Biochemist: How does a small helical binder grip a surface where greasy leucine and phenylalanine side chains lie among charged and polar groups? That is the problem posed by this DUF192 domain-containing protein from Hyphomicrobiales.

The target sequence: MPPTGGIAAGTDTLVLETASGEHRYDVEVATTDSERALGLMFRRSLPESAGMLFIYDPPQRVGMWMRNTFIPLDMVFISGDGRVHRIQPNTEPFSTDLITSGGEVGGVLELNAGQAEKIGLKRGDRVIYPGFGDRAAP

The starting minibinder, 72 residues long: DEESDEEELREIIEKMKLIIKRMIEEDGLSPDELRELLKDMKETIYEIFEGKLSEEKIRRIMEEELRFFGFQ

Co-folded model of the target and the binder:
């Protein structure tokens, strides 16, 4: 029997650095318009350490919503330099209200609701994932 | 191009199939629940691919890929 998690293929590792240490998540990555539009719609659950990383290259202002999204989420907006820009905890399932980034972002990380508080994630914390804040990568 | 958009549509449909499969395996789905879920998924597909593929092309691919679940 394959492991739980629904869509096992195509996950990657992302690390959040907080004052309490490093916190590892297995993320599905959405890079195309279609992948981002589907997002986590229709999922009944996510494993505790799972999430979805939405990539915006180049960075831009974005709006997220919970249309057809059954589970509450924490939305973590990530600047192009790999820092937490804004956190929207505990989103309302099914809501079509837009949750805006409040600035240009290079990514949005969606986690189970409660994860950001559990790990003490705050604005300015570092997100470790290839392509974020990689100015020294010539 | 239209060929890469078609492949992207098939990939989205495959993700949706895996979501359905997991629901059936973990919790079960009544025929009515499956019908409503498929209705919402189809609407989402049309929205996602608006302007990328014609409605007729989207319909044909969905019928081809979802017939196992009683797409009609």
């Amino acid at each position: 029997m394959p492991p739980t998690g629904g869509i096992a293929a195509g996950t990657d590792t992302l690390v959040l650095e907080t004052a309490s240490g490093e916190h590892r998540y297995d993320v599905e990555v959405a890079t195309t318009d279609s992948e981002r539009a589907l997002g986590l719609m229709f999922r009944r659950s996510l494993p505790e350490s799972a999430g979805m990383l939405f990539i915006y290259d180049p960075p831009q202002r974005v709006g997220m919503w919970m249309r057809n999204t059954f589970i509450p989420l924490d939305m973590v907006f990530i600047s192009g330099d790999g820092r937490v820009h804004r956190i929207q905890p505990n989103t309302e399932p099914f809501s079509t209200d837009l949750i805006t980034s409040g600035g240009e972002v290079g990514g949005v990380l969606e986690l189970n609701a409660g994860q950001a508080e559990k790990i003490g994630l705050k604005r300015g914390d570092r997100v470790i994932y290839p392509g974020f804040g990689d100015r020294a990568a010539p | 191009d239209e060929e890469s958009d078609e492949e992207e549509l098939r990939e989205i449909i495959e993700k949706m199939k895996l979501i359905i499969k997991r629901m059936i395996e973990e919790d079960g789905l009544s025929p009515d629940e499956l019908r409503e879920l498929l209705k919402d998924m189809k609407e989402t597909i049309y929205e996602i691919f608006e302007g990328k593929l014609s409605e007729e092309k989207i319909r044909r691919i969905m019928e081809e890929e979802l017939r196992f679940f009683g797409f009609q």

Structural biologist: Two binder helices face a helical stretch of the target, including S34, A37 and L38, and loops carrying F42, R44, R67 and F70. All structures and effects here are computed predictions about the interface, not measurements.

Biochemist: Each candidate edits the binder and is compared with the current lead, initially the starting design. What about K21R, at a first-helix lysine with no steady target contact?

Structural biologist: The predicted effect is neutral, so the lead stays. Arginine keeps the charge and finds no lasting partner either.

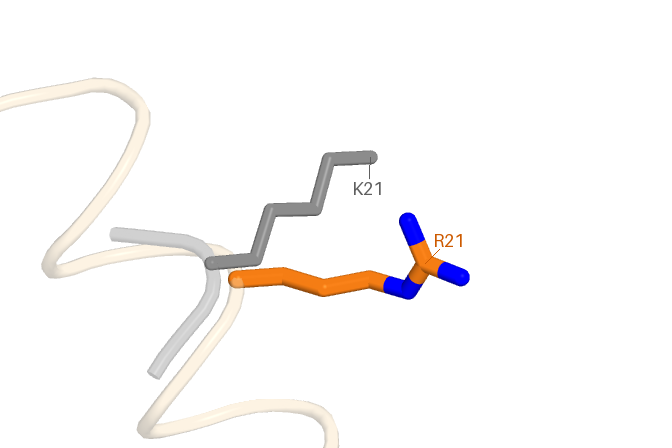
K21R, with no target residue near enough to draw; close-ups show old side chains in gray, new ones in orange and target residues in blue. The close-ups each come from a single predicted structure, whose polar contacts are dashed; the discussion ignores those that don't recur across predictions.

Biochemist: And K42R, at a second-helix lysine that also lacks a steady contact?

Structural biologist: The modelled interaction is essentially unchanged. This arginine also stays clear of the target.

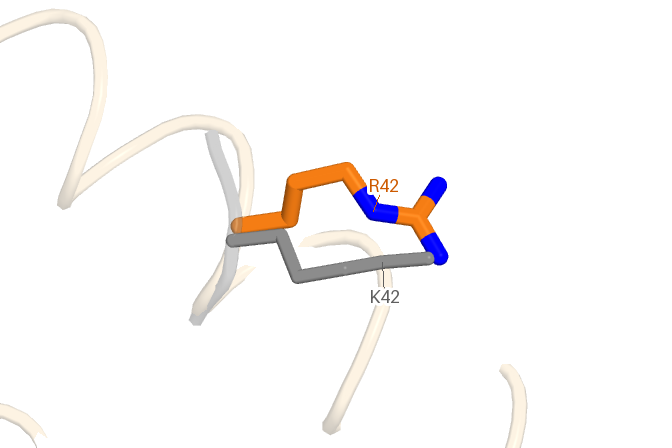
K42R, with no target residue within drawing range.

Biochemist: F49 in the second helix rests against target S34. What does F49W do?

Structural biologist: It is predicted to destabilize the complex greatly. Tryptophan still meets S34, but binder K15 leaves target L38 for a salt bridge with target E35, which binder I12 now touches too. The larger ring may push the first helix out of position.

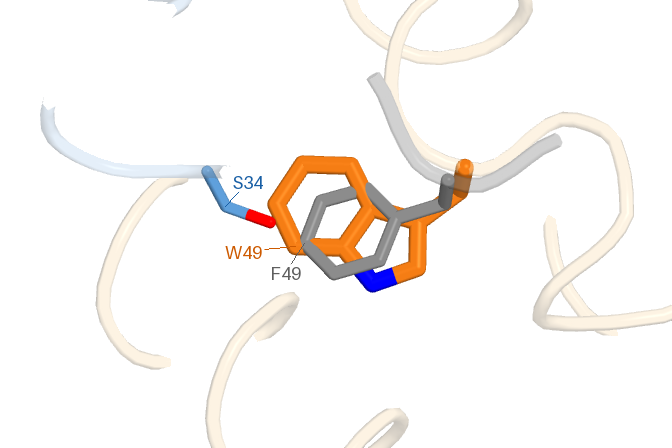
F49W beside target S34.

Biochemist: Loop residue K52 only grazes target D33 and S34. How about K52W?

Structural biologist: It is expected to make little difference. Tryptophan holds no steady contact, and those glancing ones seem dispensable.

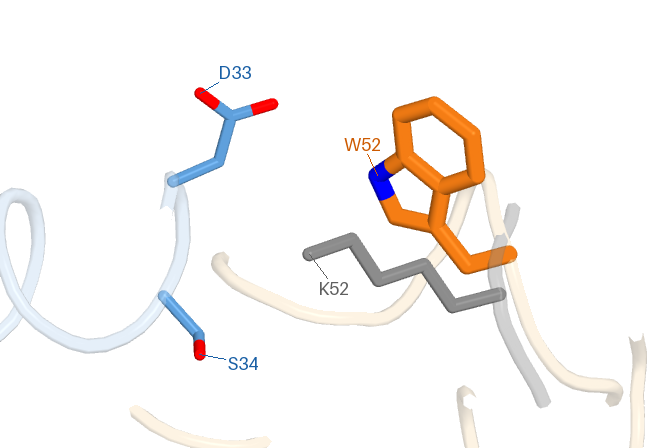
K52W with target D33 and S34.

Biochemist: D40, in the second helix, lies against target F42. What happens with D40L?

Structural biologist: The predicted effect is positive, and this candidate becomes the current lead. Leucine also lies against F42, and a hydrocarbon probably suits that ring better than a carboxylate, which prefers to stay in water.

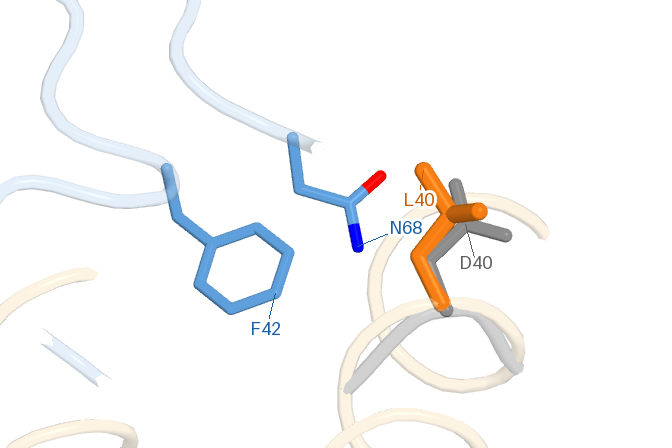
D40L with target F42 and N68.

Biochemist: Now M23A with L29I. First-helix M23 contacts target R44 and F70, while loop residue L29 just brushes R44.

Structural biologist: The pair is predicted to stabilize the complex, so the current lead now carries D40L, M23A and L29I. Alanine only skims R44, while isoleucine settles against it. Binder D27 trades its R44 salt bridge for packing, and binder L40 reaches target F70. Trimming methionine may let its neighbors fit more closely, but neither edit can be credited separately.

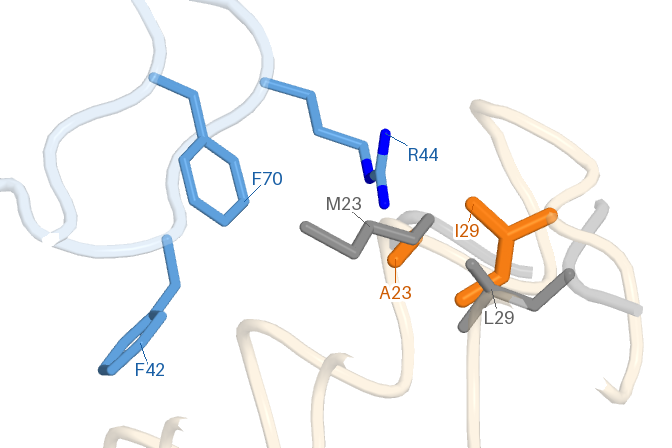
M23A and L29I with target F42, R44 and F70.

Biochemist: What of M16K with I48K? First-helix M16 lightly touches target L38 and F42, and second-helix I48 nestles against target S34, A37 and L38.

Structural biologist: That candidate is expected to be a much weaker binder. No reliable bound arrangement emerges, so new contacts cannot be read. Burying charges near nonpolar groups is plausibly costly, though either edit could be responsible.

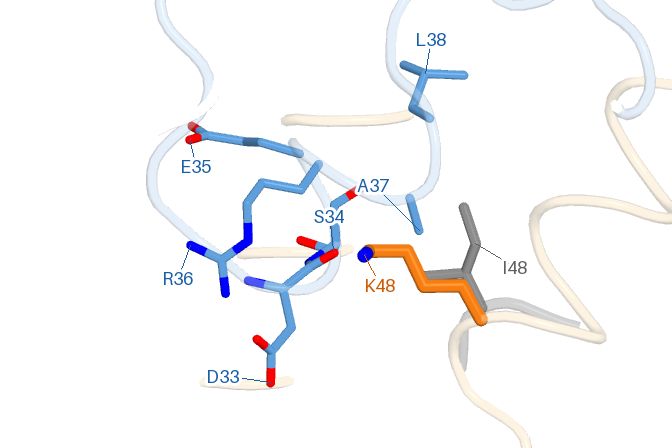
I48K overlaid on the earlier design's pose, with target D33 through L38.

Biochemist: In the first helix, E8 hydrogen-bonds to target S34 and D27 lies along target R44. What about E8Y with D27Q?

Structural biologist: The modelled interaction gets much weaker. Tyrosine leans on target T32 and the S34 bond goes. Glutamine keeps R44 and hydrogen-bonds to target S45, while binder K52 pairs with target D33. Those gains evidently don't compensate, perhaps for the loss of acidic groups, but the edits aren't separated.

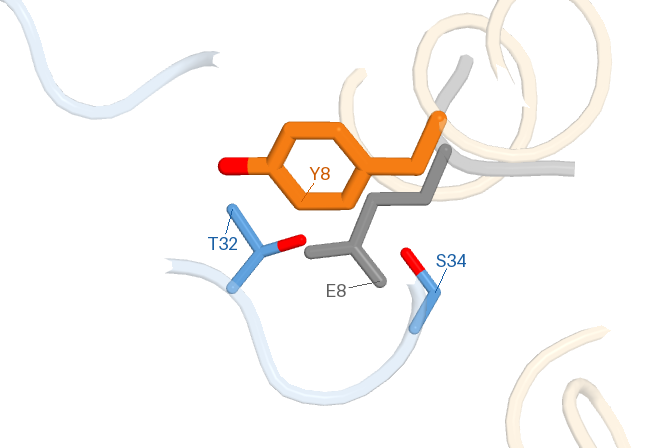
E8Y with target T32 and S34.

Biochemist: And E8D, shortening the side chain that bonds to target S34?

Structural biologist: The predicted effect is about nil, and the lead is kept. Aspartate hardly reaches S34, so the hydrogen bond itself looks dispensable, at least while the charge remains.

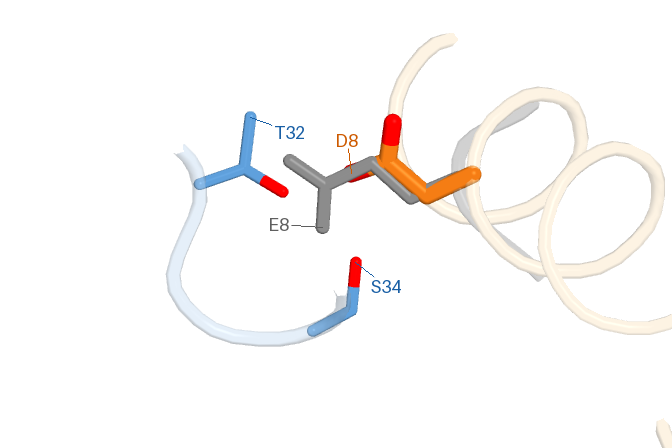
E8D with target T32 and S34.

Biochemist: Take L40F with M41F. Both second-helix residues contact target F42, and L40 also touches target F70.

Structural biologist: Together they are expected to hurt badly. Both rings meet F42, but position 40 and binder L37 lose F70. Adjacent rigid rings may crowd this patch, though I can't blame either alone.

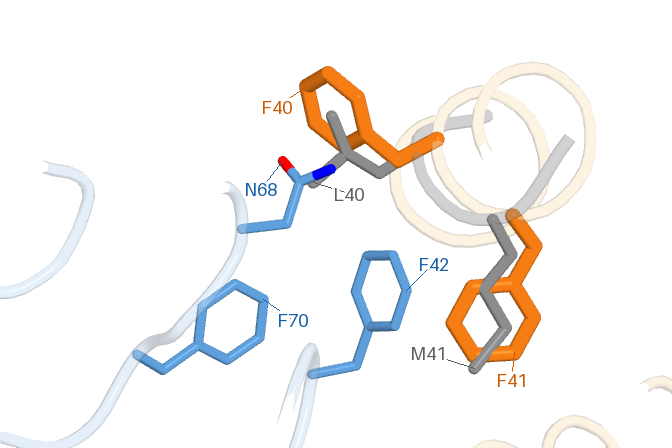
L40F and M41F with target F42, N68 and F70.

Biochemist: What if L40D restores the aspartate, replacing the leucine against target F42 and F70?

Structural biologist: The modelled interaction stays about the same, and the lead keeps leucine. Aspartate holds F42 but not F70. That tempers the earlier gain: leucine's advantage may be modest or depend on the residues at 23 and 29.

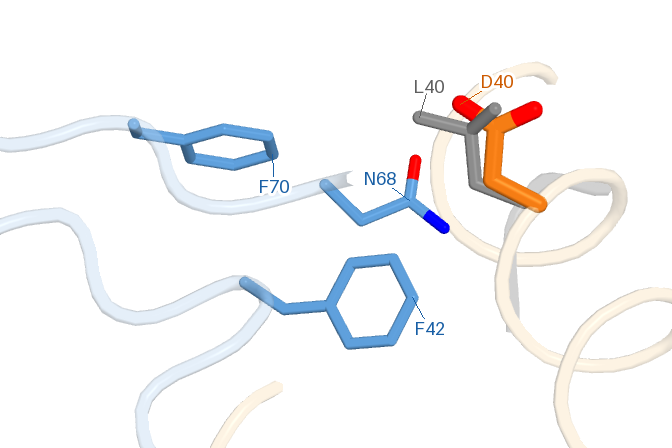
L40D with target F42, N68 and F70.

Biochemist: I12 in the first helix sits against target S34 and L38. How does I12N fare?

Structural biologist: The predicted effect is negative. Asparagine hydrogen-bonds to S34 and still touches L38. Binder M16 moves onto target F42, and binder I29 leaves target R44 as D27 regains its salt bridge. The amide probably cannot reproduce isoleucine's branched, nonpolar fit.

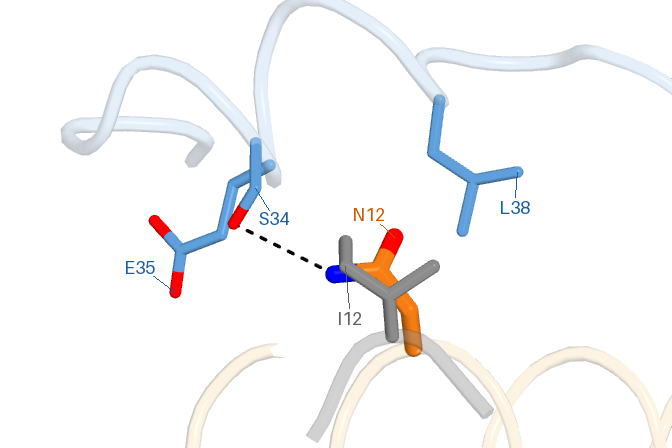
I12N with target S34, E35 and L38.

Biochemist: And I48E, at the isoleucine covering target S34, A37 and L38?

Structural biologist: This is expected to be a weaker binder. Glutamate keeps only A37, and binder F49 loses S34 too. A charge seems a poor match for this largely nonpolar spot.

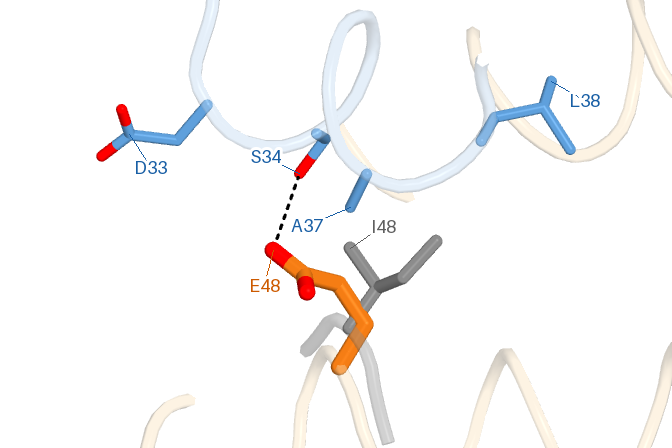
I48E with target D33, S34, A37 and L38.

Biochemist: What about D27Y with I48Y, changing the contact with target R44 and that same patch around A37?

Structural biologist: They are predicted to destabilize the complex severely, leaving no dependable docked structure. Tyrosine may be too bulky at 48, but the edit at 27 could also contribute.

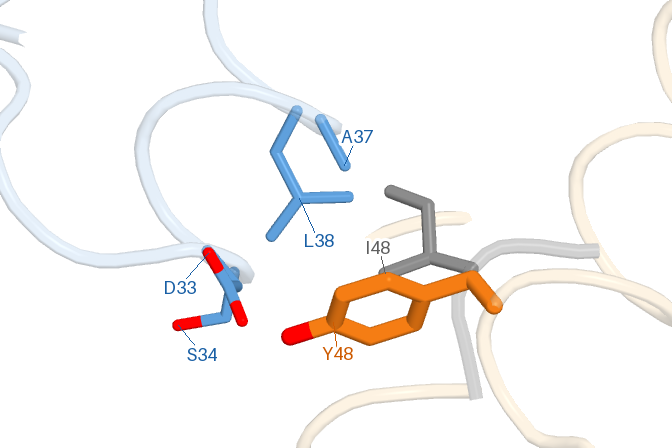
I48Y with target D33, S34, A37 and L38.

Biochemist: E47 in the second helix forms a salt bridge with target R67. What does E47L do?

Structural biologist: It is expected to hurt a great deal, and the binder's placement becomes uncertain. Leucine cannot pair with arginine, which suggests that this salt bridge helps anchor the helix.

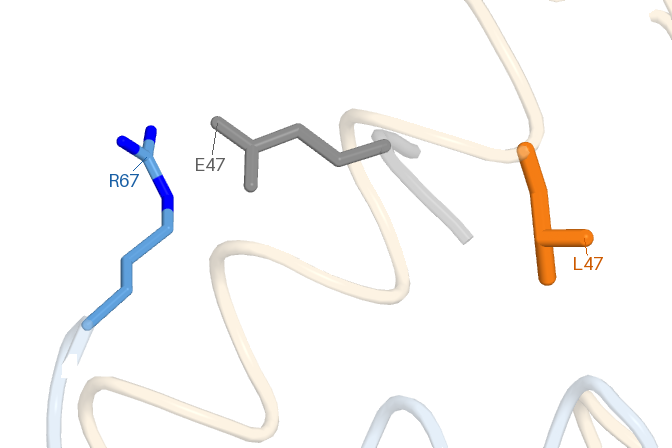
E47L overlaid on the earlier design's pose, with target R67.

Biochemist: Consider I12M with M16Q. I12 contacts target S34 and L38, while M16 skims target L38 and F42.

Structural biologist: The modelled interaction gets weaker. Both replacements keep those contacts, but binder K15 loses L38, I29 loses target R44 and L40 loses target F70. Binder E8 gains target T32 and D27 recovers its salt bridge. The helices may shift, though either edit could cause that.

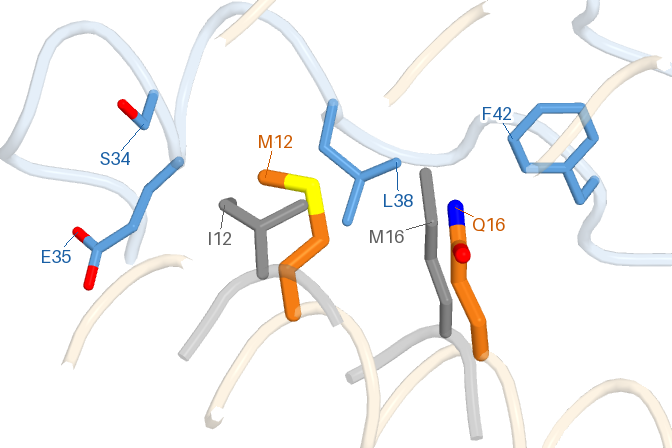
I12M and M16Q with target S34, E35, L38 and F42.

Biochemist: And M16R alone, at that light contact with target L38 and F42?

Structural biologist: The predicted effect is strongly negative. Arginine lands near target R43, and binder K15 loses L38, although D27 bridges to target R44 and K52 hydrogen-bonds to target S34. Repulsion is plausible, and every candidate with a polar residue at 16 is predicted to suffer, so even a lightly touching position may need to stay nonpolar.

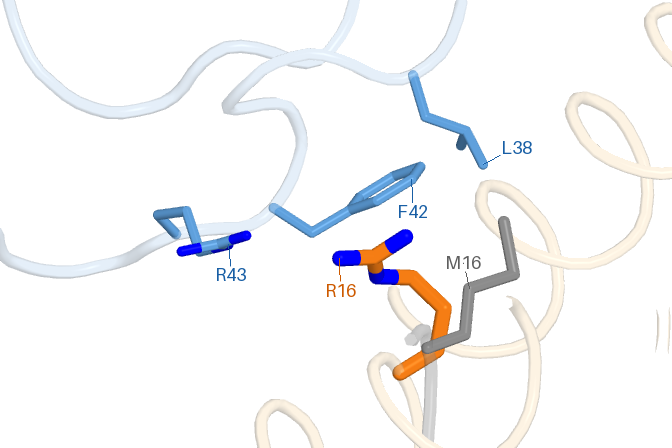
M16R with target L38, F42 and R43.

Biochemist: How about K52Y, at the loop lysine brushing target D33 and S34?

Structural biologist: It is expected neither to help nor to hurt appreciably. Tyrosine grazes D33, and binder E8 picks up target T32. As with tryptophan, this position seems peripheral.

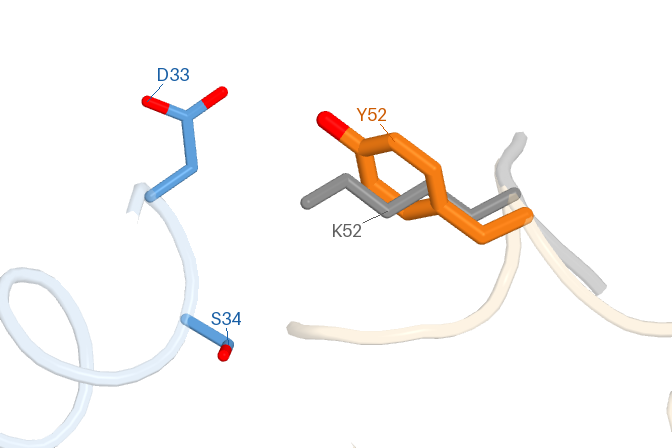
K52Y with target D33 and S34.

Biochemist: What does E8V do to the glutamate bonded to target S34?

Structural biologist: It is predicted to destabilize the complex. Valine only skims target T32, S34 and E35, and binder K15 swaps target L38 for a salt bridge with target E28. Binder M16 gains target F42 and D27 bridges to target R44. Since aspartate is tolerated, losing the acid may matter more than losing the hydrogen bond, though the contacts don't show why.

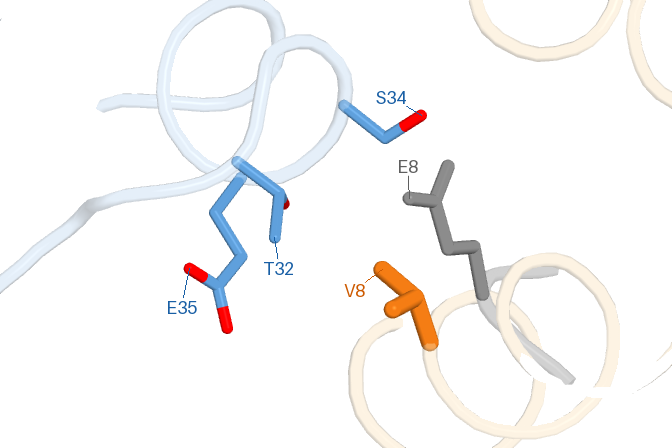
E8V with target T32, S34 and E35.

Biochemist: Which design comes out best overall?

Structural biologist: The one carrying M23A, L29I and D40L. Its interface is confidently modelled, and it is expected to be a stronger binder than the starting design.

Its sequence: DEESDEEELREIIEKMKLIIKRAIEEDGISPDELRELLKLMKETIYEIFEGKLSEEKIRRIMEEELRFFGFQ

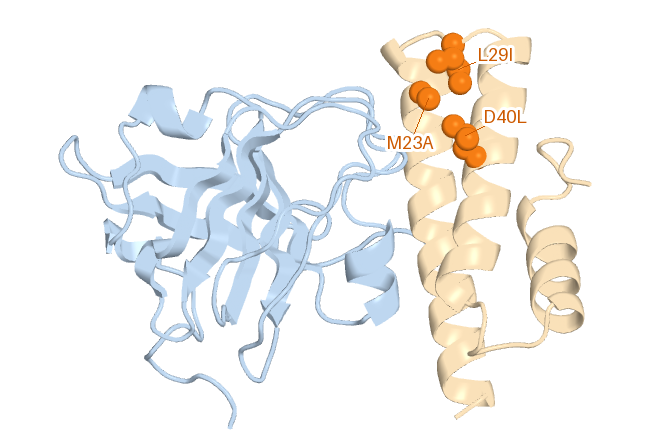
The whole final complex, with the target in pale blue, the binder in pale orange and side chains that differ from the start as orange spheres.

Biochemist: So what does this target want from a binder?

Structural biologist: The predictions favor fitted nonpolar side chains around target S34, A37 and L38: isoleucine at binder positions 12 and 48, phenylalanine at 49 and methionine at 16. They also favor binder E47 opposite target R67, and an acid at binder position 8.

Binder I19, L37, L40, M41 and T44 cover target F42, with T44 also hydrogen-bonding to target N68, though most of these are never varied alone. Near target R44, alanine at binder position 23 with isoleucine at 29 is favored as a pair, while leucine's benefit at 40 is less certain. Binder positions 21, 42 and 52 tolerate the replacements tried.

The predictions argue against charge at 16 or 48, asparagine at 12, tryptophan at 49, paired phenylalanines at 40 and 41, and removing the acid at 8 or 47.